The target is ZapA, a cell division protein from Bacillus thuringiensis. Its site is formed mainly by two helical stretches, where hydrophobic side chains lie among acidic and basic ones. The binder is an antibody Fv.

Target sequence: MSQQKGKKSRINVEIYGQQYSVVGDESTSHIRMVAAIVDDKMRELNAKNPSLDTSRLAVLTAVNVIHDYIKLKEEHEKLKESMTKKGME

Starting design: VH: EVQLVQSGAEVKKPGSSVKVSCKASGGTLSGYFVSWVRQAPGQGLEWMGGILPVSGTTNYAQKFQGRVTITADESTSTAYMELSSLRSEDTAVYYCARGDSVDPFYQFELLSWGQGTLVTVSS VL: NFMLTQPHSVSESPGKTVTISCTRSSGKGKLPFVYWYQQRPGSAPTTVIYRDDKRPSGVPDRFSGSIDSSSNSASLTISGLKTEDEADYYCQSYSVWKKIVVFGGGTKLTVL

The two are predicted to dock like this:
């Protein structure tokens, strides 16, 4: 007997002037927010690198977002450690 | 449910400073970004800045850069906003507000609000 | 930086429905998550909608939020208006990358 897996959301979003169909496990509102964050970053980086085509701009955006994620992951681990120490005291 | 309790009303002279406190009860401030928002009489809400207490990292609205200092004391779960060189235009109710998420993509949410602190600047 | 534009005032009769708009009117970026606050006279703001369309516990389901991507705007809709809904309403969003919070100018709702 097969079971239907959890519901996935599908939404069309606009990112840097282009339409994409995005699928994920999160709500349509969450997917819309992610698309807006990516769009905003692409516009920021384009202002700093106006000669990049869209393909290269997208790669540069991915690099920058992953860099920011790694930094935030490090901050999150420090927070978890701080909360553990406070709980023990 | 976290409650944010602010210090009492203040009357100040032009040119002085004011420091408003915001204490969390029923929760902590440590990993949650705490914002300060003011509202002049008959006017809208205006974000001043905030702090992430665990790191001490602050962000200030450009309008207040250089006049506002936001700090936090993790041991007392209290955030502070100090505004210097007060003018009559600084007469307002000052609110603190906090979100419920430690996630950096949601950290600027304003979900819990303090009761407000009236600061009157009069000559 | 971007700005959020709201109508200065709206009015409607008890039992009817009102919609308050919030438009990102400057810059080219898309509107991020939108939050809505109710403020009654003499009181602190309270959150009625977070993350576009979610209601905190205790907020009646006659309050709803929505996004119109084509106009880069958000809407707060209040159905079955009651006299107690008379208040100022603010939208708010933020920029994750610039780390700033932006409020709309506020909308005074009058229930006639």
């Amino acid at each position: 007997m097969s079971q239907q897996k959890g519901k996935k959301s599908r939404i069309n979003v606009e990112i840097y002037g282009q339409q994409y169909s995005v699928v994920g496990d999160e709500s349509t509102s969450h997917i819309r927010m992610v698309a807006a964050i990516v769009d905003d970053k692409m516009r920021e980086l384009n202002a700093k690198n106006p000669s990049l085509d869209t393909s290269r701009l997208a790669v540069l955006t991915a690099v920058n977002v992953i860099h920011d994620y790694i930094k935030l992951k490090e901050e999150h681990e420090k927070l978890k450690e701080s909360m553990t120490k406070k709980g023990m005291e | 449910e976290v409650q944010l309790v602010q210090s009492g009303a203040e009357v100040k002279k032009p040119g002085s400073s004011v420091k408003v406190s915001c204490k969390a009860s029923g929760g902590t401030l440590s990993g949650y970004f705490v914002s300060w928002v003011r509202q002049a009489p008959g006017q809208g809400l205006e974000w001043m800045g905030g702090i992430l207490p665990v790191s001490g990292t602050t962000n200030y609205a450009q309008k207040f850069q250089g006049r506002v200092t936001i700090t936090a004391d993790e041991s007392t779960s209290t955030a502070y906003m100090e505004l210097s060189s007060l003018r009559s235009e600084d007469t307002a109710v000052y609110y603190c507000a906090r979100g419920d998420s430690v996630d950096p993509f949601y950290q600027f949410e304003l979900l819990s609000w303090g009761q407000g602190t009236l600061v009157t600047v009069s000559s | 930086n971007f700005m959020l534009t709201q109508p200065h005032s709206v009015s409607e009769s008890p039992g009817k429905t009102v919609t308050i708009s919030c438009t990102r009117s400057s810059g080219k970026g898309k509107l991020p998550f939108v939050y809505w606050y109710q403020q009654r006279p003499g009181s602190a703001p309270t959150t009625v909608i977070y993350r576009d369309d979610k209601r905190p516990s205790g907020v009646p389901d006659r309050f709803s939020g929505s996004i119109d991507s084509s106009s880069n705007s958000a809407s707060l809709t209040i159905s079955g208006l009651k006299t107690e809904d008379e208040a100022d309403y603010y939208c708010q969003s933020y920029s994750v990358w610039k780390k700033i919070v932006v409020f709309g100018g506020g909308t005074k709702l009058t229930v006639l």

All structures and effects on binding described here are computed predictions, not measurements. Binder residues carry H: or L: for the heavy or light chain, and target residues have no prefix. Numbering is sequential along each chain and follows no antibody scheme. Each round edits the reference, meaning the best design so far.

In the starting model, the light chain covers the helix from Ser29 to Lys41, with L:Trp97 also reaching Val65 and Asp68. The heavy chain meets the same helix at His30 and Ile37, and extends along Leu72, Leu79 and Lys86.

Round 1 makes H:P104V in CDR-H3, where the proline rests against Leu72. The predicted effect on binding is a probable wash, and the reference stays. Valine also contacts Leu72, suggesting that either compact nonpolar side chain can serve here.

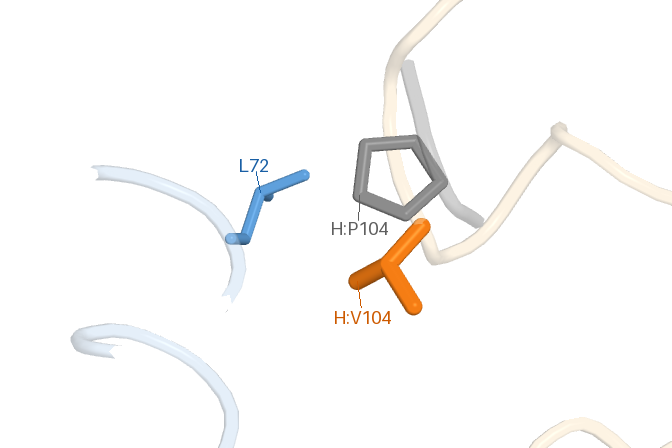
H:P104V beside Leu72, with the old side chain in gray, the new one in orange and target residues in blue. These views use one predicted model apiece and draw its polar contacts as dashes; the text counts only contacts that most of the models share.

Round 2 makes H:V54Y in CDR-H2, where the valine touches Leu79. This binder is predicted to outperform the reference and takes its place. Tyrosine lies against Lys78, Leu79 and Ser82 and hydrogen-bonds to the Lys78 backbone. Its broad ring probably covers helix surface that valine cannot reach.

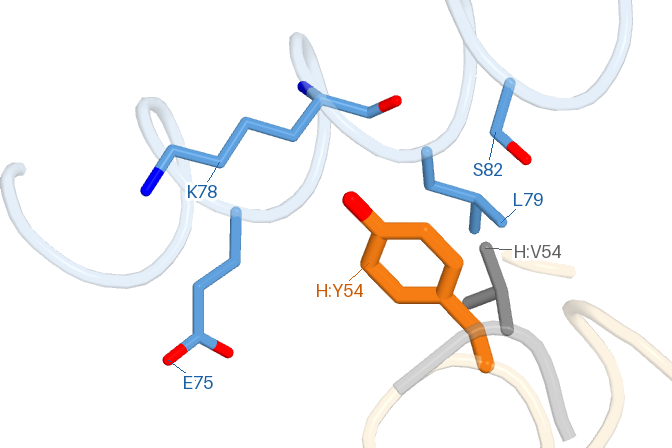
H:V54Y with Glu75, Lys78, Leu79 and Ser82.

Round 3 makes H:Q107R at a CDR-H3 position with no persistent target contact. With this edit, the modelled grip on ZapA holds level, and the reference is unchanged. Arginine forms a salt bridge with Glu75, while H:Tyr54 loses Lys78 and H:Phe105 loses Ile37. Those losses, or the cost of drawing charges out of water, may offset the new pairing.

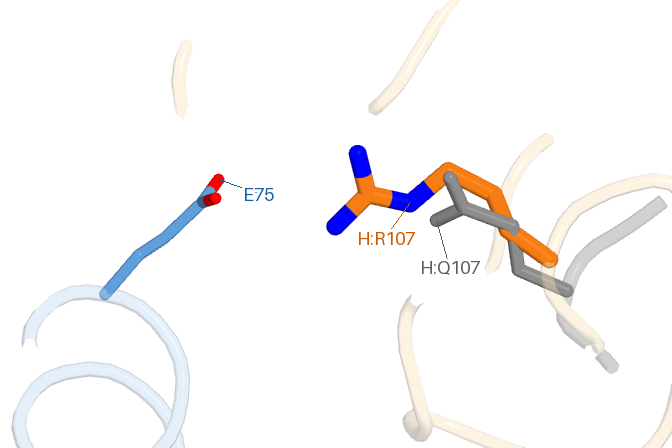
H:Q107R with Glu75.

Round 4 makes L:K30G in CDR-L1, where the lysine lies against Ala36 and forms a salt bridge with Glu14. The variant is predicted to bind far less strongly than the reference and is dropped. Its pose is too uncertain for contacts to be described. Glycine removes both the charge and the long side chain, and may also loosen the loop.

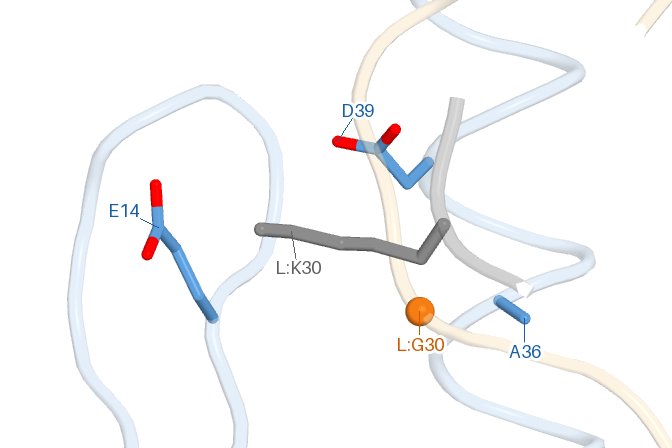
L:K30G with Glu14, Ala36 and Asp39.

Round 5 combines H:S30Y in CDR-H1 with L:S95R in CDR-L3. The heavy-chain serine grazes Leu79 and Lys86, and the light-chain serine hydrogen-bonds to Asp40. The computed result is a probable improvement, and both edits enter the reference. H:Tyr30 contacts Leu79, Met83, Lys86 and Met88 and hydrogen-bonds to Ser82, while L:Arg95 forms a salt bridge with Asp40. A ring on a largely nonpolar patch and a positive charge beside an acid are both plausible gains, but their shares cannot be separated.

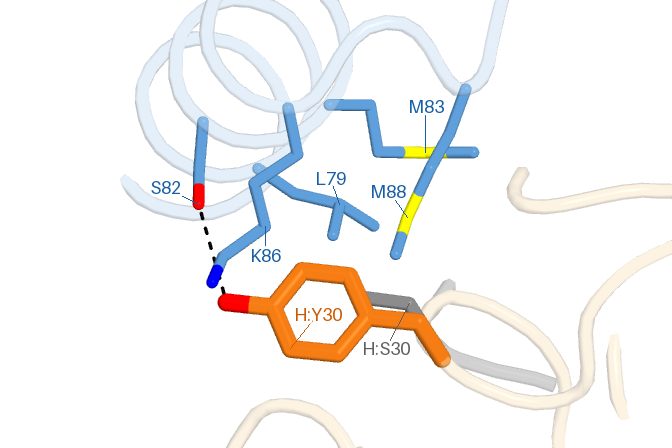
H:S30Y with Leu79, Ser82, Met83, Lys86 and Met88.

Round 6 pairs H:G99P and H:D103G, at CDR-H3 positions that have no regular contact with ZapA. The resulting binder surpasses the reference in predicted binding and replaces it. Neither new residue settles against the target, and small shifts elsewhere do not clearly explain the gain. Stiffening one point of the loop and freeing another may favor its bound shape.

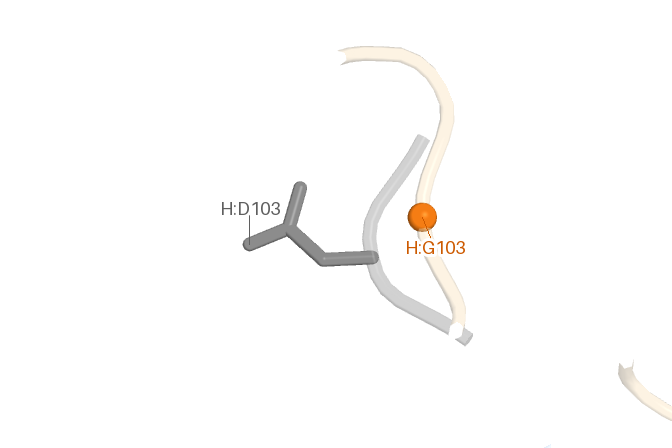
H:D103G, with no target residue near enough to be drawn.

Round 7 makes H:Y54W, replacing the tyrosine that sits on Lys78, Leu79 and Ser82. With tryptophan present, the binder's hold is expected to stay about the same, so tyrosine is retained. The larger ring covers Glu75, Lys78 and Leu79, which suggests that either aromatic residue suits this surface.

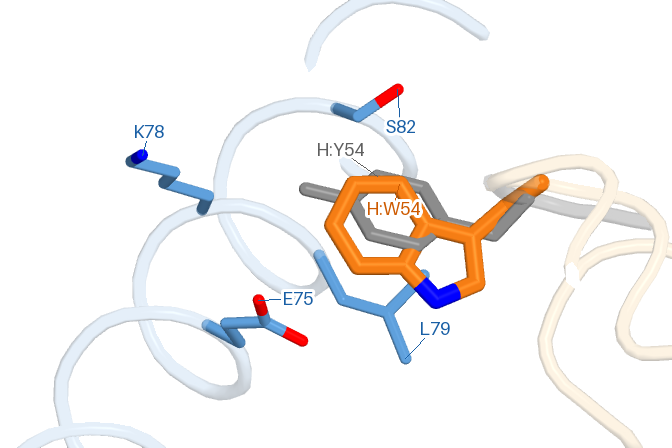
H:Y54W with Glu75, Lys78, Leu79 and Ser82.

Round 8 combines L:D52L in CDR-L2 with L:Y94W in CDR-L3. The aspartate hydrogen-bonds to Ser29 and pairs with the charge of Arg32, while the tyrosine only brushes Met33. In the model, the variant seems to bind less strongly than the reference, and it is set aside. Leucine merely rests on Ser29, tryptophan finds no lasting contact, and the backbone hydrogen bonds from L:Leu31 and L:Pro32 to Arg32 disappear. Disruption around Arg32 is a likely cause, although neither edit is tested alone.

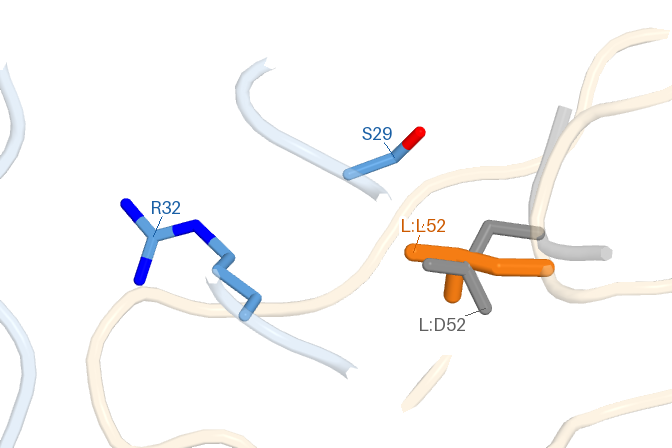
L:D52L with Ser29 and Arg32.

Round 9 makes H:Y54I, again replacing the ring that contacts Lys78, Leu79 and Ser82. The prediction is a probable impairment, and tyrosine stays. Isoleucine keeps Leu79 and Ser82 but misses Lys78, and H:Tyr30 loses Met83 and its hydrogen bond to Ser82. Since valine also trails tyrosine while tryptophan matches it, this position appears to prefer a broad ring to a branched aliphatic side chain.

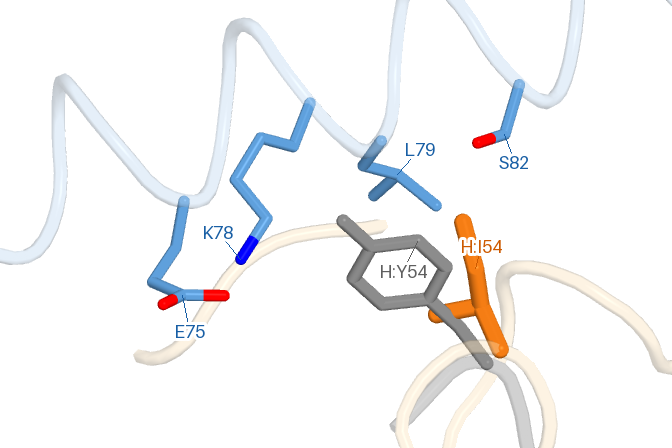
H:Y54I with Glu75, Lys78, Leu79 and Ser82.

Round 10 makes H:T28Y in CDR-H1, where the threonine has only glancing contact with Met83 and Met88. This binder is computed to outperform the reference, and the edit is carried forward. Tyrosine settles against Met88 with no other change in contacts. The gain probably reflects the favorable packing of an aromatic ring against methionine's flexible, polarizable side chain.

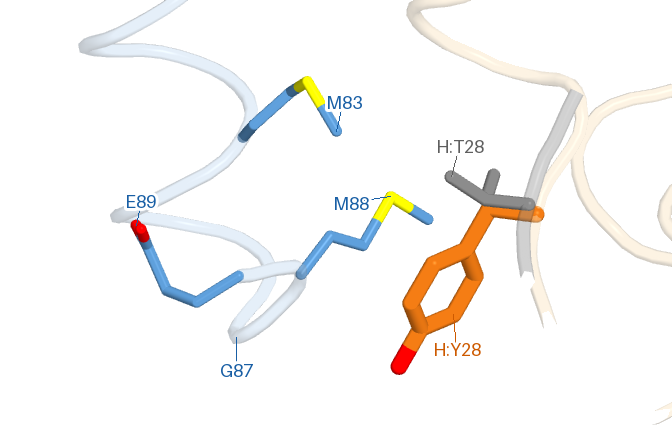
H:T28Y with Met83, Gly87, Met88 and Glu89.

Round 11 makes L:P32E and L:F33L in CDR-L1. The proline's backbone hydrogen-bonds to Arg32, and the phenylalanine lies over His30 and Met33. With both edits present, the hold on ZapA is predicted to loosen, and neither is kept. Glutamate preserves the backbone bond and touches Ala36 and Ile37, but sits near the like charge of Asp40. Leucine retains only Met33. Repulsion, a less rigid loop and the missing ring could each contribute.

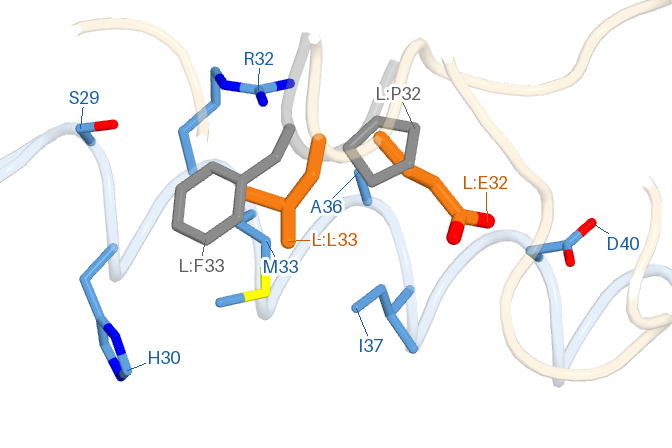
L:P32E and L:F33L with His30, Arg32, Met33, Ala36, Ile37 and Asp40.

Round 12 combines L:K28Y in CDR-L1 with L:R95N in CDR-L3. The lysine leans on Arg43, and the arginine forms a salt bridge with Asp40. Modelled binding seems slightly weaker than that of the reference, which stands. Tyrosine keeps the Arg43 contact and adds a backbone hydrogen bond, but asparagine scarcely reaches Asp40. L:Arg24 now pairs with that acid, which may cushion the loss.

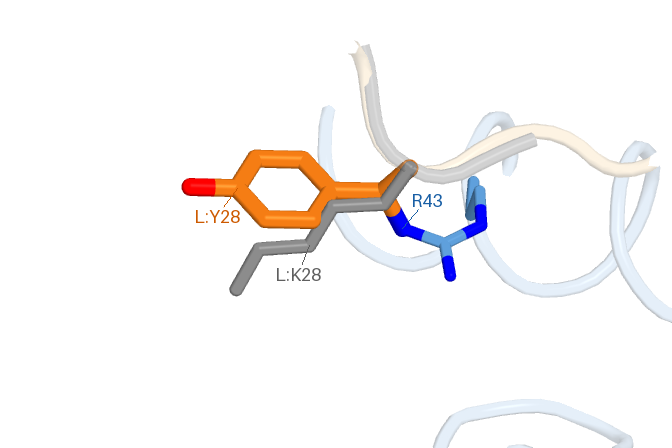
L:K28Y with Arg43.

Round 13 pairs H:Y28S with L:F33M, replacing the ring on Met88 and the ring on His30 and Met33. The computed effect is a probable impairment, and a large one, so both edits are discarded. Serine hardly meets Met88, and methionine contacts Ser29 and Met33 but not His30. H:Phe105 also moves from Leu72 to Met33 and Ile37. Losing aromatic packing in two separate regions may explain the size of the drop, which cannot be assigned to either edit alone.

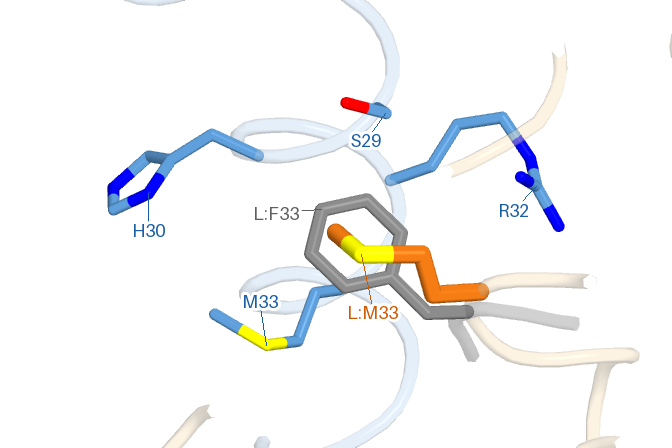
L:F33M with Ser29, His30, Arg32 and Met33.

Round 14 combines H:G31M in CDR-H1 with L:K30R. The glycine skims Leu79 and Met83, and the lysine contacts Ala36 and pairs with Glu14. This binder roughly matches the reference in predicted binding and is not adopted. Methionine lies against Leu79, Met83 and Met88, while arginine keeps the Glu14 salt bridge and adds a backbone hydrogen bond to Asp39. These additions may be cancelled as H:Glu74 loses Lys86 and H:Val102 loses Met83.

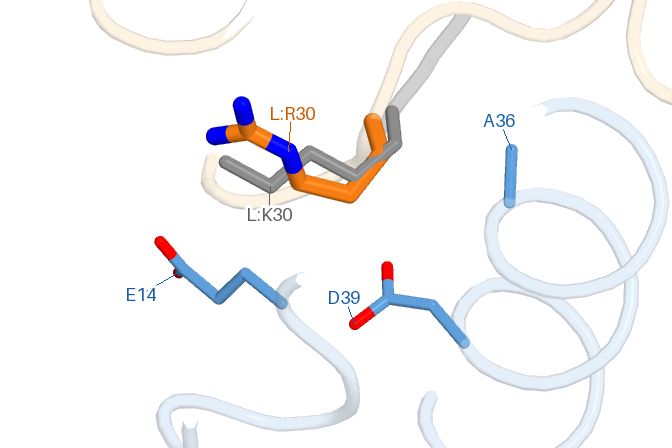
L:K30R with Glu14, Ala36 and Asp39.

Round 15 makes L:K28E, reversing the charge of the residue that rests on Arg43. With glutamate present, the expected grip is about the same, and lysine remains. A salt bridge to Arg43 forms, while H:Pro104 loses Leu72. As in round 3, a new charge pair brings no net gain, perhaps because water competes for both partners.

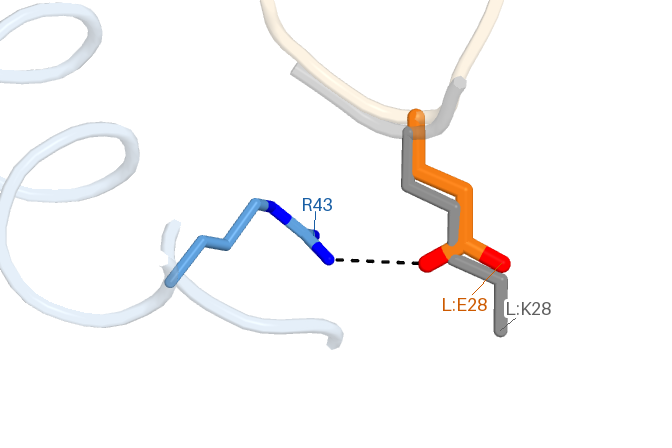
L:K28E with Arg43.

Round 16 makes H:G103H in CDR-H3, where the glycine now grazes His76 and Leu79. The variant is predicted to bind less strongly than the reference and is not kept. Histidine makes only marginal contact with His76, and neighboring H:Pro104 shifts from Leu72 to His76. Glycine may allow a loop shape that larger residues disfavor, a reading that also fits the replacement of aspartate in round 6.

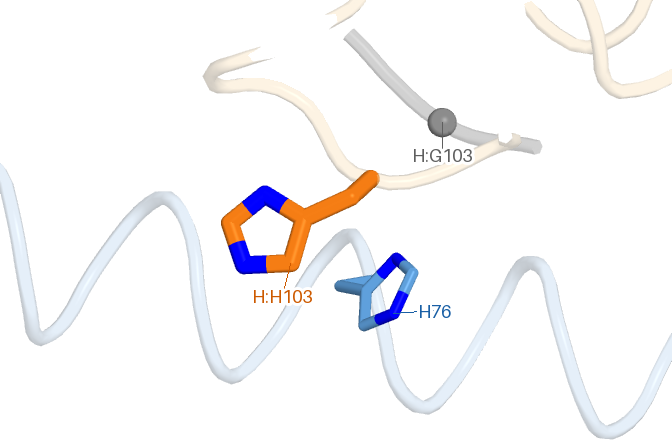
H:G103H near His76, with the old binder laid onto the new pose.

The best design overall is the reference established in round 10, whose predicted binding is far better than that of the starting design. It carries H:T28Y, H:S30Y, H:V54Y, H:G99P, H:D103G and L:S95R.

Final design: VH: EVQLVQSGAEVKKPGSSVKVSCKASGGYLYGYFVSWVRQAPGQGLEWMGGILPYSGTTNYAQKFQGRVTITADESTSTAYMELSSLRSEDTAVYYCARPDSVGPFYQFELLSWGQGTLVTVSS VL: NFMLTQPHSVSESPGKTVTISCTRSSGKGKLPFVYWYQQRPGSAPTTVIYRDDKRPSGVPDRFSGSIDSSSNSASLTISGLKTEDEADYYCQSYRVWKKIVVFGGGTKLTVL

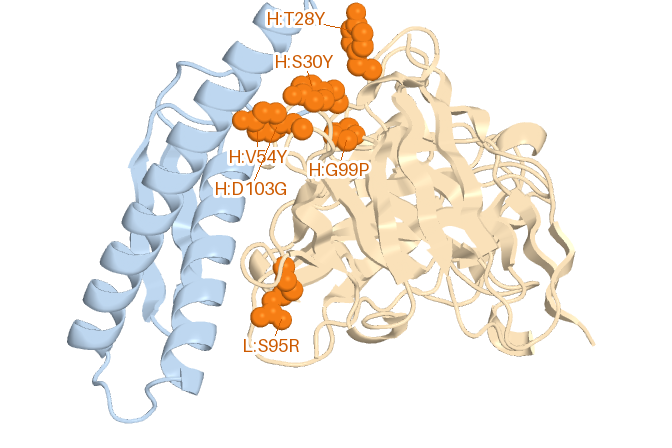
The whole final complex, with ZapA in pale blue, the binder in pale orange and the side chains that differ from the start as orange spheres.

On the heavy chain, the predictions favor aromatic side chains along the target's Leu79 to Met88 stretch. Single edits support tyrosine at H:28 and tyrosine or tryptophan at H:54, while support for H:Tyr30 comes from a paired edit. In CDR-H3, they favor H:Pro99 together with H:Gly103, probably for loop shape, with H:Val102 on Lys80 and Met83, and H:Pro104 and H:Phe105 on Leu72.

On the light chain, they favor a long, positive side chain at L:30 facing Glu14. Paired edits also point to an acid at L:52 for Arg32, arginine at L:95 for Asp40, and phenylalanine at L:33 over His30 and Met33. L:Trp97 spans both helical stretches in the starting and final models, although no round tests it.

The predictions disfavor glycine at L:30, valine or isoleucine at H:54, and histidine at H:103. Less directly, they argue against placing an acid near Asp40 or removing the polar partners of Arg32. Extra salt bridges to Glu75 or Arg43 bring no predicted benefit, so the favored approach is to preserve the established charge pairs and cover the target's leucine and methionine surface with aromatic rings.